# A minibinder for recombination endonuclease VII

The target is recombination endonuclease VII from Candidatus Scalindua sp.

Target sequence: MSSKGKISAEKYSIKNRDRLNEQKRNHRLKVNYGITLEDYDKLYEKQNGVCAICSLPEVLMRLQVDHDHKTGKVRGLLCLYCNNILGKAKDSIETLEKAIEYLKGERV

Starting binder: QKFSEKTKKFQKQMRKEFPDFGESKESVKKNKDKIEKRFKELLEKAKGDPKLLEDIEFLFKVVMDMIDFILQ

Co-folded model of the target and the binder:
Amino acid sequence: MSSKGKISAEKYSIKNRDRLNEQKRNHRLKVNYGITLEDYDKLYEKQNGVCAICSLPEVLMRLQVDHDHKTGKVRGLLCLYCNNILGKAKDSIETLEKAIEYLKGERV
Amino acid sequence: QKFSEKTKKFQKQMRKEFPDFGESKESVKKNKDKIEKRFKELLEKAKGDPKLLEDIEFLFKVVMDMIDFILQ
């Protein structure tokens, strides 16, 4: 295989791997959240590539899809920590407000 | 944190090498040692570039903290 043919075969191999990974991710997003990869990318760009709550940029781990557990509607993209905060608080605004006041030292 | 363009390129390559990292505890367990090795290699290569070194040190800390959080 010529030098040009070897480079072309390697480039094709990388492109095929990336396409397969994209297809797998698109499938997972549809199964888990009812959105496409295109929908995810629109949210990502809308949020400038950072967590919607704390502004932590996407590092190695992709921002997680956050959805309303009652309606299934996607609300945005969050880092691991902020998504876990909402989950542990069971999406309760009252609980989160009380936690804020606790941290201020105003109420116990 | 504002990352340099070199840092953004490294992030992109790392995400391509580990495309499903963090989606499950098993993906984290499977890849954590290789990811740590890759960051140590990047830190060594970054020693002549203070901004890149600062960026990679930050990324490494965040990623390792996330790994620990997931595996607890």
């Amino acid at each position: 295989m010529s030098s040009k043919g070897k480079i072309s075969a390697e480039k094709y191999s990388i492109k095929n791997r990336d396409r397969l990974n994209e297809q797998k991710r698109n499938h997972r997003l549809k199964v888990n959240y009812g959105i496409t990869l295109e929908d995810y990318d629109k949210l990502y760009e809308k949020q400038n590539g950072v967590c919607a709550i704390c502004s932590l940029p996407e590092v190695l781990m992709r921002l997680q899809v956050d959805h309303d557990h009652k309606t299934g509607k996607v609300r945005g993209l969050l880092c691991l920590y902020c998504n876990n905060i909402l989950g542990k608080a069971k999406d309760s605004i009252e609980t989160l407000e009380k936690a804020i006041e606790y941290l201020k030292g105003e109420r116990v | 944190q504002k990352f340099s363009e070199k840092t953004k390129k490294f992030q992109k390559q790392m995400r391509k090498e580990f495309p499903d990292f963090g989606e499950s505890k098993e993906s984290v367990k499977k890849n954590k040692d290789k990811i740590e090795k890759r960051f140590k290699e990047l830190l060594e290569k970054a020693k002549g570039d203070p901004k890149l070194l600062e960026d990679i040190e930050f990324l490494f800390k965040v990623v390792m903290d996330m790994i620990d959080f997931i595996l607890q």

All structures and binding effects described here are computed predictions; none has been measured.

## The central contacts and their rim

Swapping in M14F/E23D/F58I/M66H is predicted to leave a far weaker binder, and no reliable complex emerges. In the starting design, M14 rests on target L60, E23 forms a salt bridge with target R28, F58 grazes target L56, and M66 lies against target V59, M61, L80 and Y81. Polar histidine may suit that largely hydrophobic patch poorly, but the substitutions cannot be judged separately.

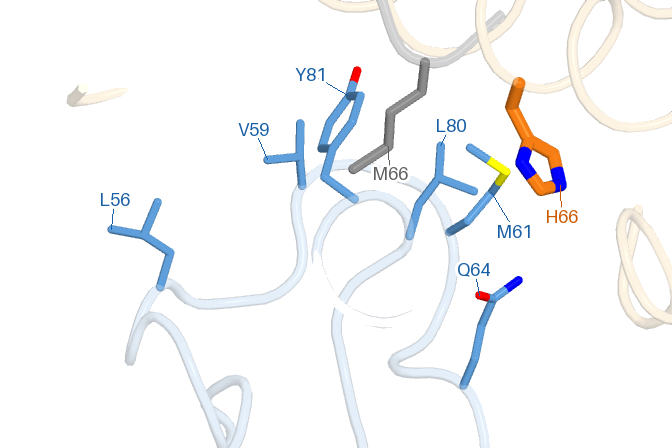
M66H near target V59, M61, L80 and Y81, with the old side chain gray, the new one orange and target residues blue. Dashes in these pictures mark polar contacts in a single prediction; some don't hold up in repeat predictions, and the text doesn't count them.

The R15H/P19S/F21L/F69D variant also appears much weaker when modelled, with no dependable placement. Binder R15 normally pairs with target E58 and hydrogen bonds to the target V59 backbone, while P19 touches target N21. Binder F21 covers target L60 and M61, and F69 meets target L80, Y81 and N84. Shortening the arginine and replacing these rings could each be costly.

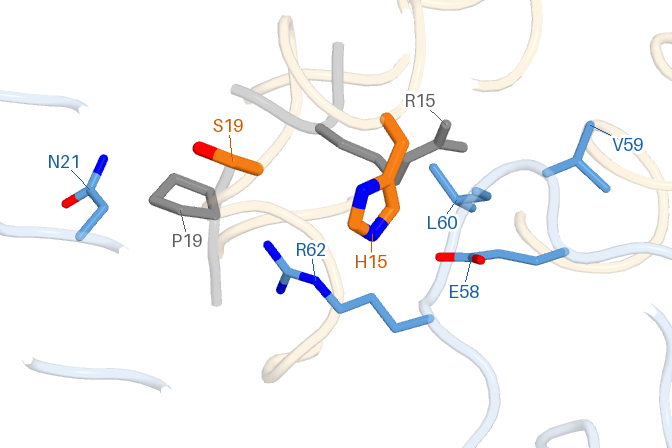
R15H and P19S near target N21, E58, V59, L60 and R62.

Against the starting design, Q1D/E23W/V62Y/F69M is predicted to give a far poorer binder, again without a trustworthy complex. Binder Q1 only brushes target P57, but E23W removes the charge facing target R28 and F69M removes the ring beside target Y81. Tyrosine may also be too large where binder V62 meets target V59. The starting design stands.

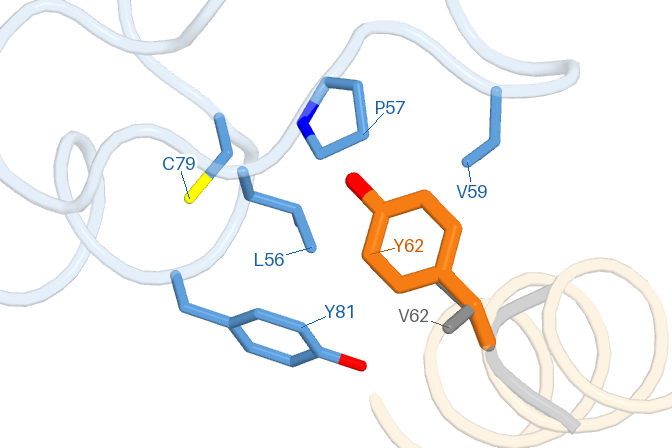
V62Y laid onto the earlier design's pose, near target L56, P57, V59 and Y81.

## Helix 2 and the flank of helix 3

N31H probably improves binding, according to the prediction, and becomes the working design. Neither side chain at this helix 2 position touches the target consistently, and binder Q11 even loses its hydrogen bonds to the backbone of target E58 and V59. The contacts do not explain the gain.

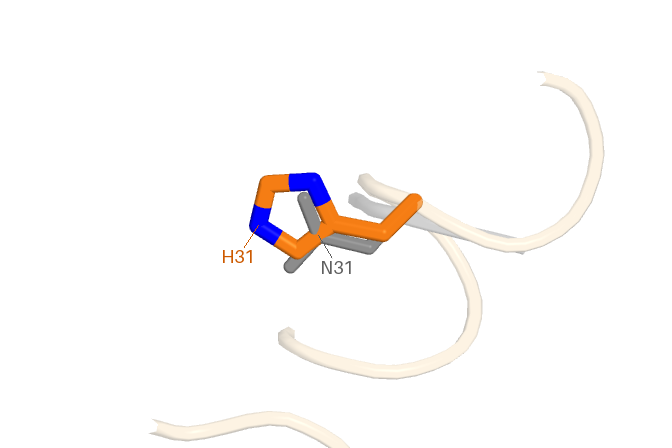
N31H, with no target residue close enough to be drawn.

The D65L variant looks like a large step backward in the model. Binder D65, on helix 3, only skims target Y81, yet with leucine there the complex cannot be placed with confidence. So light a contact does not account for the loss.

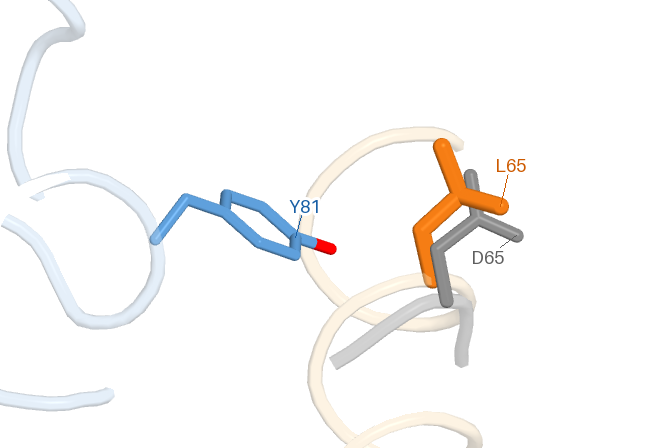
D65L beside target Y81.

Introducing F58V is expected to weaken the binder. The phenylalanine just reaches target L56, whereas the shorter valine makes no lasting contact. Binder F3 also loses its packing against target P57, although Q11 regains a hydrogen bond to the target V59 backbone. This edge of the site may need a side chain with more reach.

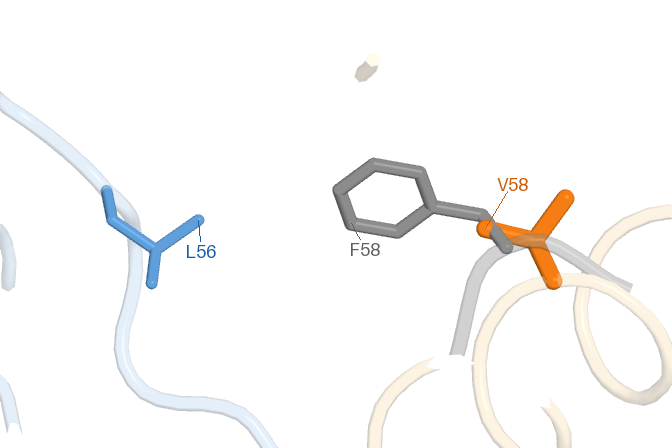
F58V beside target L56.

## Around the loop after helix 1

Modelled with the target, the F21W variant seems a much weaker binder and finds no convincing position. Binder F21 sits against the hydrophobic side chains of target L60 and M61. Tryptophan keeps the aromatic character, so its greater bulk or different shape is the likely difficulty.

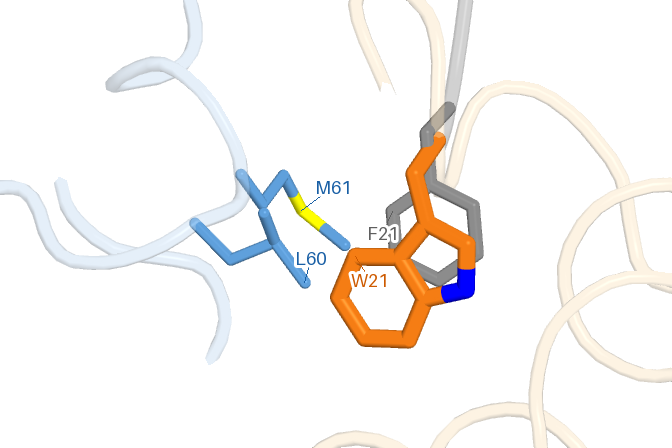
F21W beside target L60 and M61.

Relative to the working design, K16A is predicted to leave binding about the same, and it is not carried forward. The lysine lies against target D18 and forms a salt bridge with it; the alanine variant instead makes a backbone hydrogen bond to target N21. The new bond may compensate, or the salt bridge may simply be worth little.

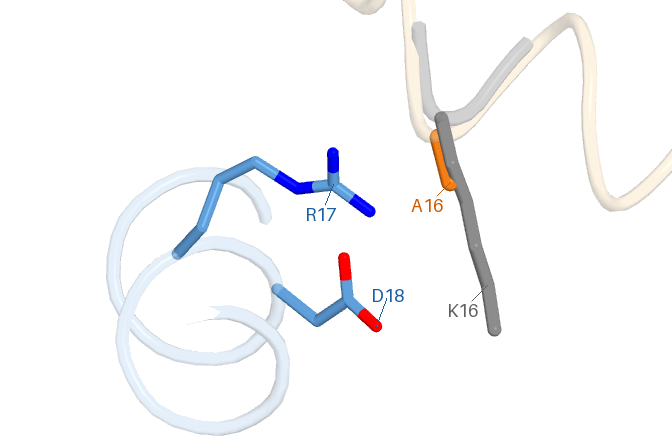
K16A near target R17 and D18.

## Along helix 3

I67M probably impairs binding, the calculation suggests. Binder I67 lightly touches target M61, and the more flexible methionine keeps no steady contact. Binder Q11 recovers its hydrogen bonds to the backbone of target E58 and V59, so those bonds do not by themselves signal a better design.

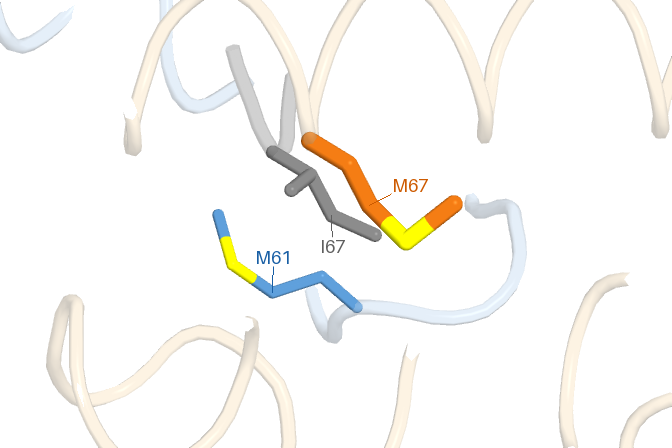
I67M beside target M61.

The D65A variant looks like a major setback in the prediction. Alanine grazes target Y81 just as aspartate does, so the contacts offer no explanation. Since both a small and a large nonpolar replacement fare badly, the charge or polarity of binder D65 may be what matters.

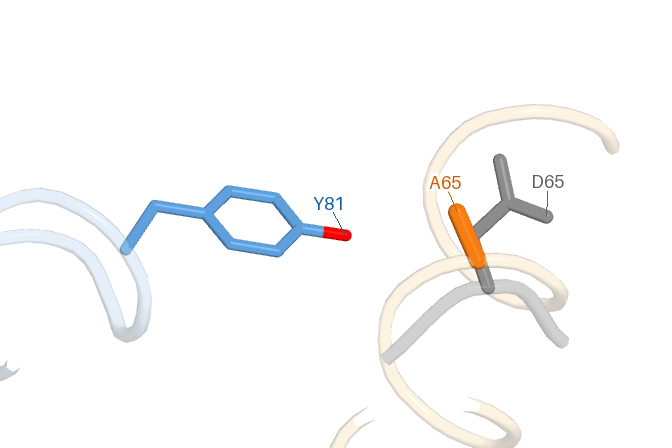
D65A beside target Y81.

Swapping in V62L is predicted to leave a weaker binder. Binder V62 nestles against target V59; leucine keeps that contact and extends to target L56, while binder Q11 gains a hydrogen bond to the target E58 backbone. The added contact brings no benefit, perhaps because this position fits a compact side chain best.

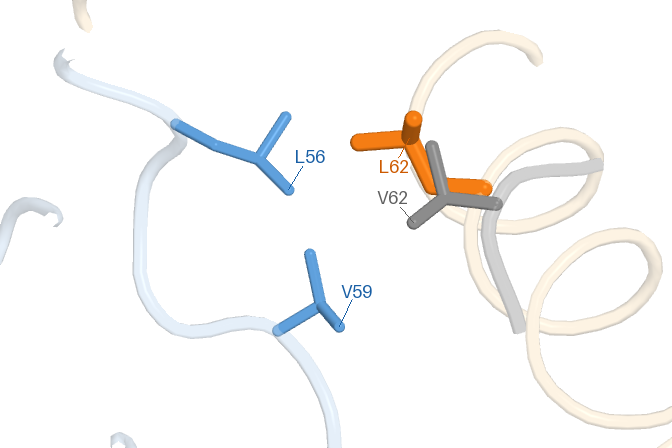
V62L beside target L56 and V59.

The L53A/V63I/M66R/I67V variant appears weaker in its modelled complex. Binder position 53 has no steady contact either way, and valine at 67 loses the light touch on target M61. Isoleucine at 63 keeps target L60 but exchanges target V59 for M61. Arginine at 66 retains target M61, L80 and Y81, gives up V59 and forms a salt bridge with E58, while binder R15 loses its own bridge to that glutamate. The arginines may compete for one partner, though no substitution is isolated here.

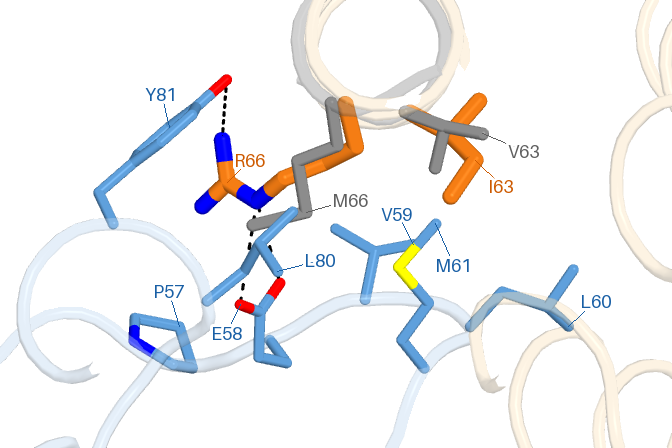
M66R and V63I near target E58, V59, L60, M61, L80 and Y81.

## The polar contacts

Compared with the working design, R15G/E23T/F58L/F69Y is predicted to give a poorer binder. Glycine at 15 gives up the salt bridge to target E58 and the hydrogen bond to the target V59 backbone. Threonine at 23 loses the pairing with target R28, and leucine at 58 makes no steady contact. Tyrosine at 69 stays against target L80 and Y81 and hydrogen bonds to N84. The lost charge pairs plausibly outweigh that bond, but the tyrosine's own effect is unknown.

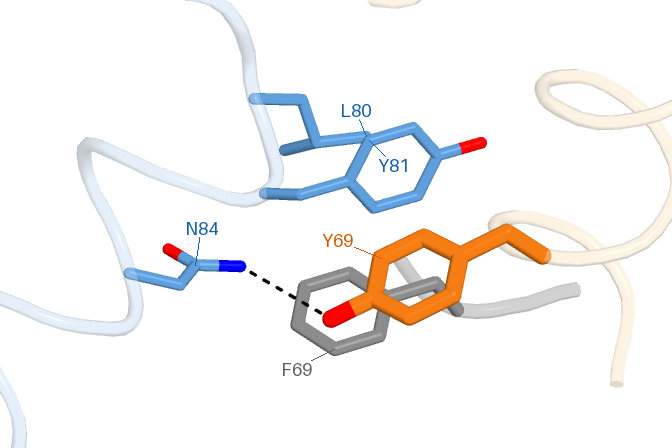
F69Y beside target L80, Y81 and N84.

Q11Y probably impairs binding severely, as the model yields no credible complex. In the working design, binder Q11 on helix 1 leans on target V59 and hydrogen bonds to the target L60 backbone. A bulky, rigid ring may be unable to approach that backbone as a slender amide can.

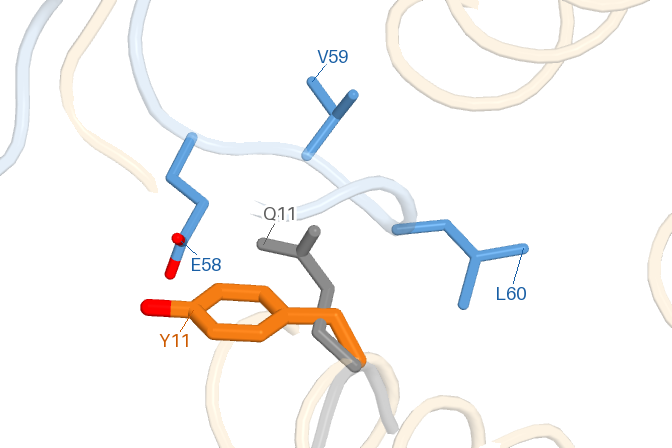
Q11Y laid onto the earlier design's pose, near target E58, V59 and L60.

## Facing the target's L56–M61 loop

The F58W variant looks like an improvement in the prediction and becomes the working design. Where phenylalanine only grazes target L56, tryptophan packs against both L56 and P57. Binder R15 also gains a hydrogen bond to the target L60 backbone. The broader ring seems to cover more of this hydrophobic edge, consistent with the loss seen for valine.

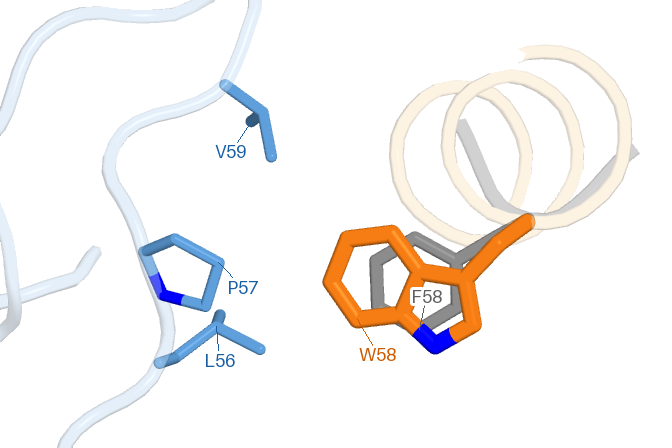
F58W near target L56, P57 and V59.

Introducing I35V/E54K/W58F/V63T is expected to strengthen the binder further, and the set is kept. Valine at 35 preserves the contact with target L60, and position 54 has no steady contact before or after. The restored phenylalanine at 58 keeps target P57 but releases L56. Threonine at 63, similar in shape to valine, shifts from target V59 and L60 to L60 and M61.

Elsewhere, binder Q1 settles against target P57 and binder D20 forms a salt bridge with target R28. Binder Q11 and R15 lose their hydrogen bonds to the target L60 backbone, and Q11 its packing on target V59. No single substitution can take the credit, and the result does not show that phenylalanine is better than tryptophan.

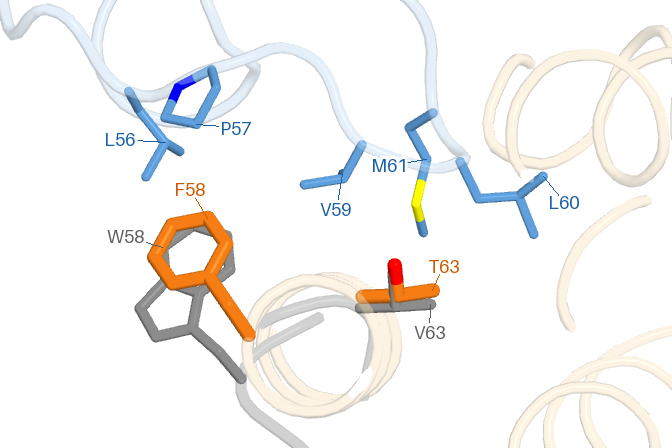
V63T and W58F near target L56, P57, V59, L60 and M61.

## What the target asks of a binder

This last variant is the best overall, with a confidently modelled interface and far better predicted binding than the starting design. It differs from the start by N31H/I35V/E54K/V63T.

Final binder: QKFSEKTKKFQKQMRKEFPDFGESKESVKKHKDKVEKRFKELLEKAKGDPKLLKDIEFLFKVTMDMIDFILQ

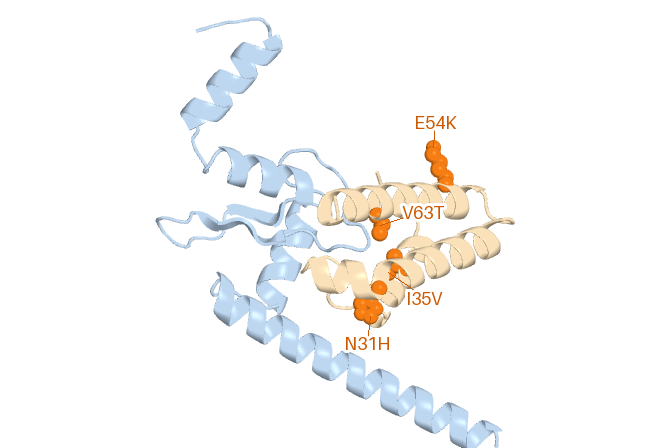
The whole final complex, with the target pale blue, the binder pale orange and side chains that differ from the start as orange spheres.

The predictions favor a largely hydrophobic face over the target's L56–M61 loop and its helical L80 and Y81. Binder M14, F21, V35 and T63 surround target L60, binder L59 and V62 meet target V59, and binder M66, F69 and I70 cover the patch around target L80. Size appears to matter locally: the models prefer an aromatic ring at 58, phenylalanine over tryptophan at 21, valine over leucine at 62 and isoleucine over methionine at 67.

Around that core, the favored design places binder Q11 and R15 against the target loop's backbone, pairs R15 with target E58, and sets acidic D20 and E23 opposite target R28. Binder K16 seems dispensable. Histidine at 31 and aspartate at 65 are favored for reasons the contacts do not reveal.

The predictions argue against tyrosine at 11, valine at 58 and nonpolar residues at 65. Less certainly, since these substitutions come only in groups, they discourage histidine or arginine at 66 and the removal of the charges at 15 and 23.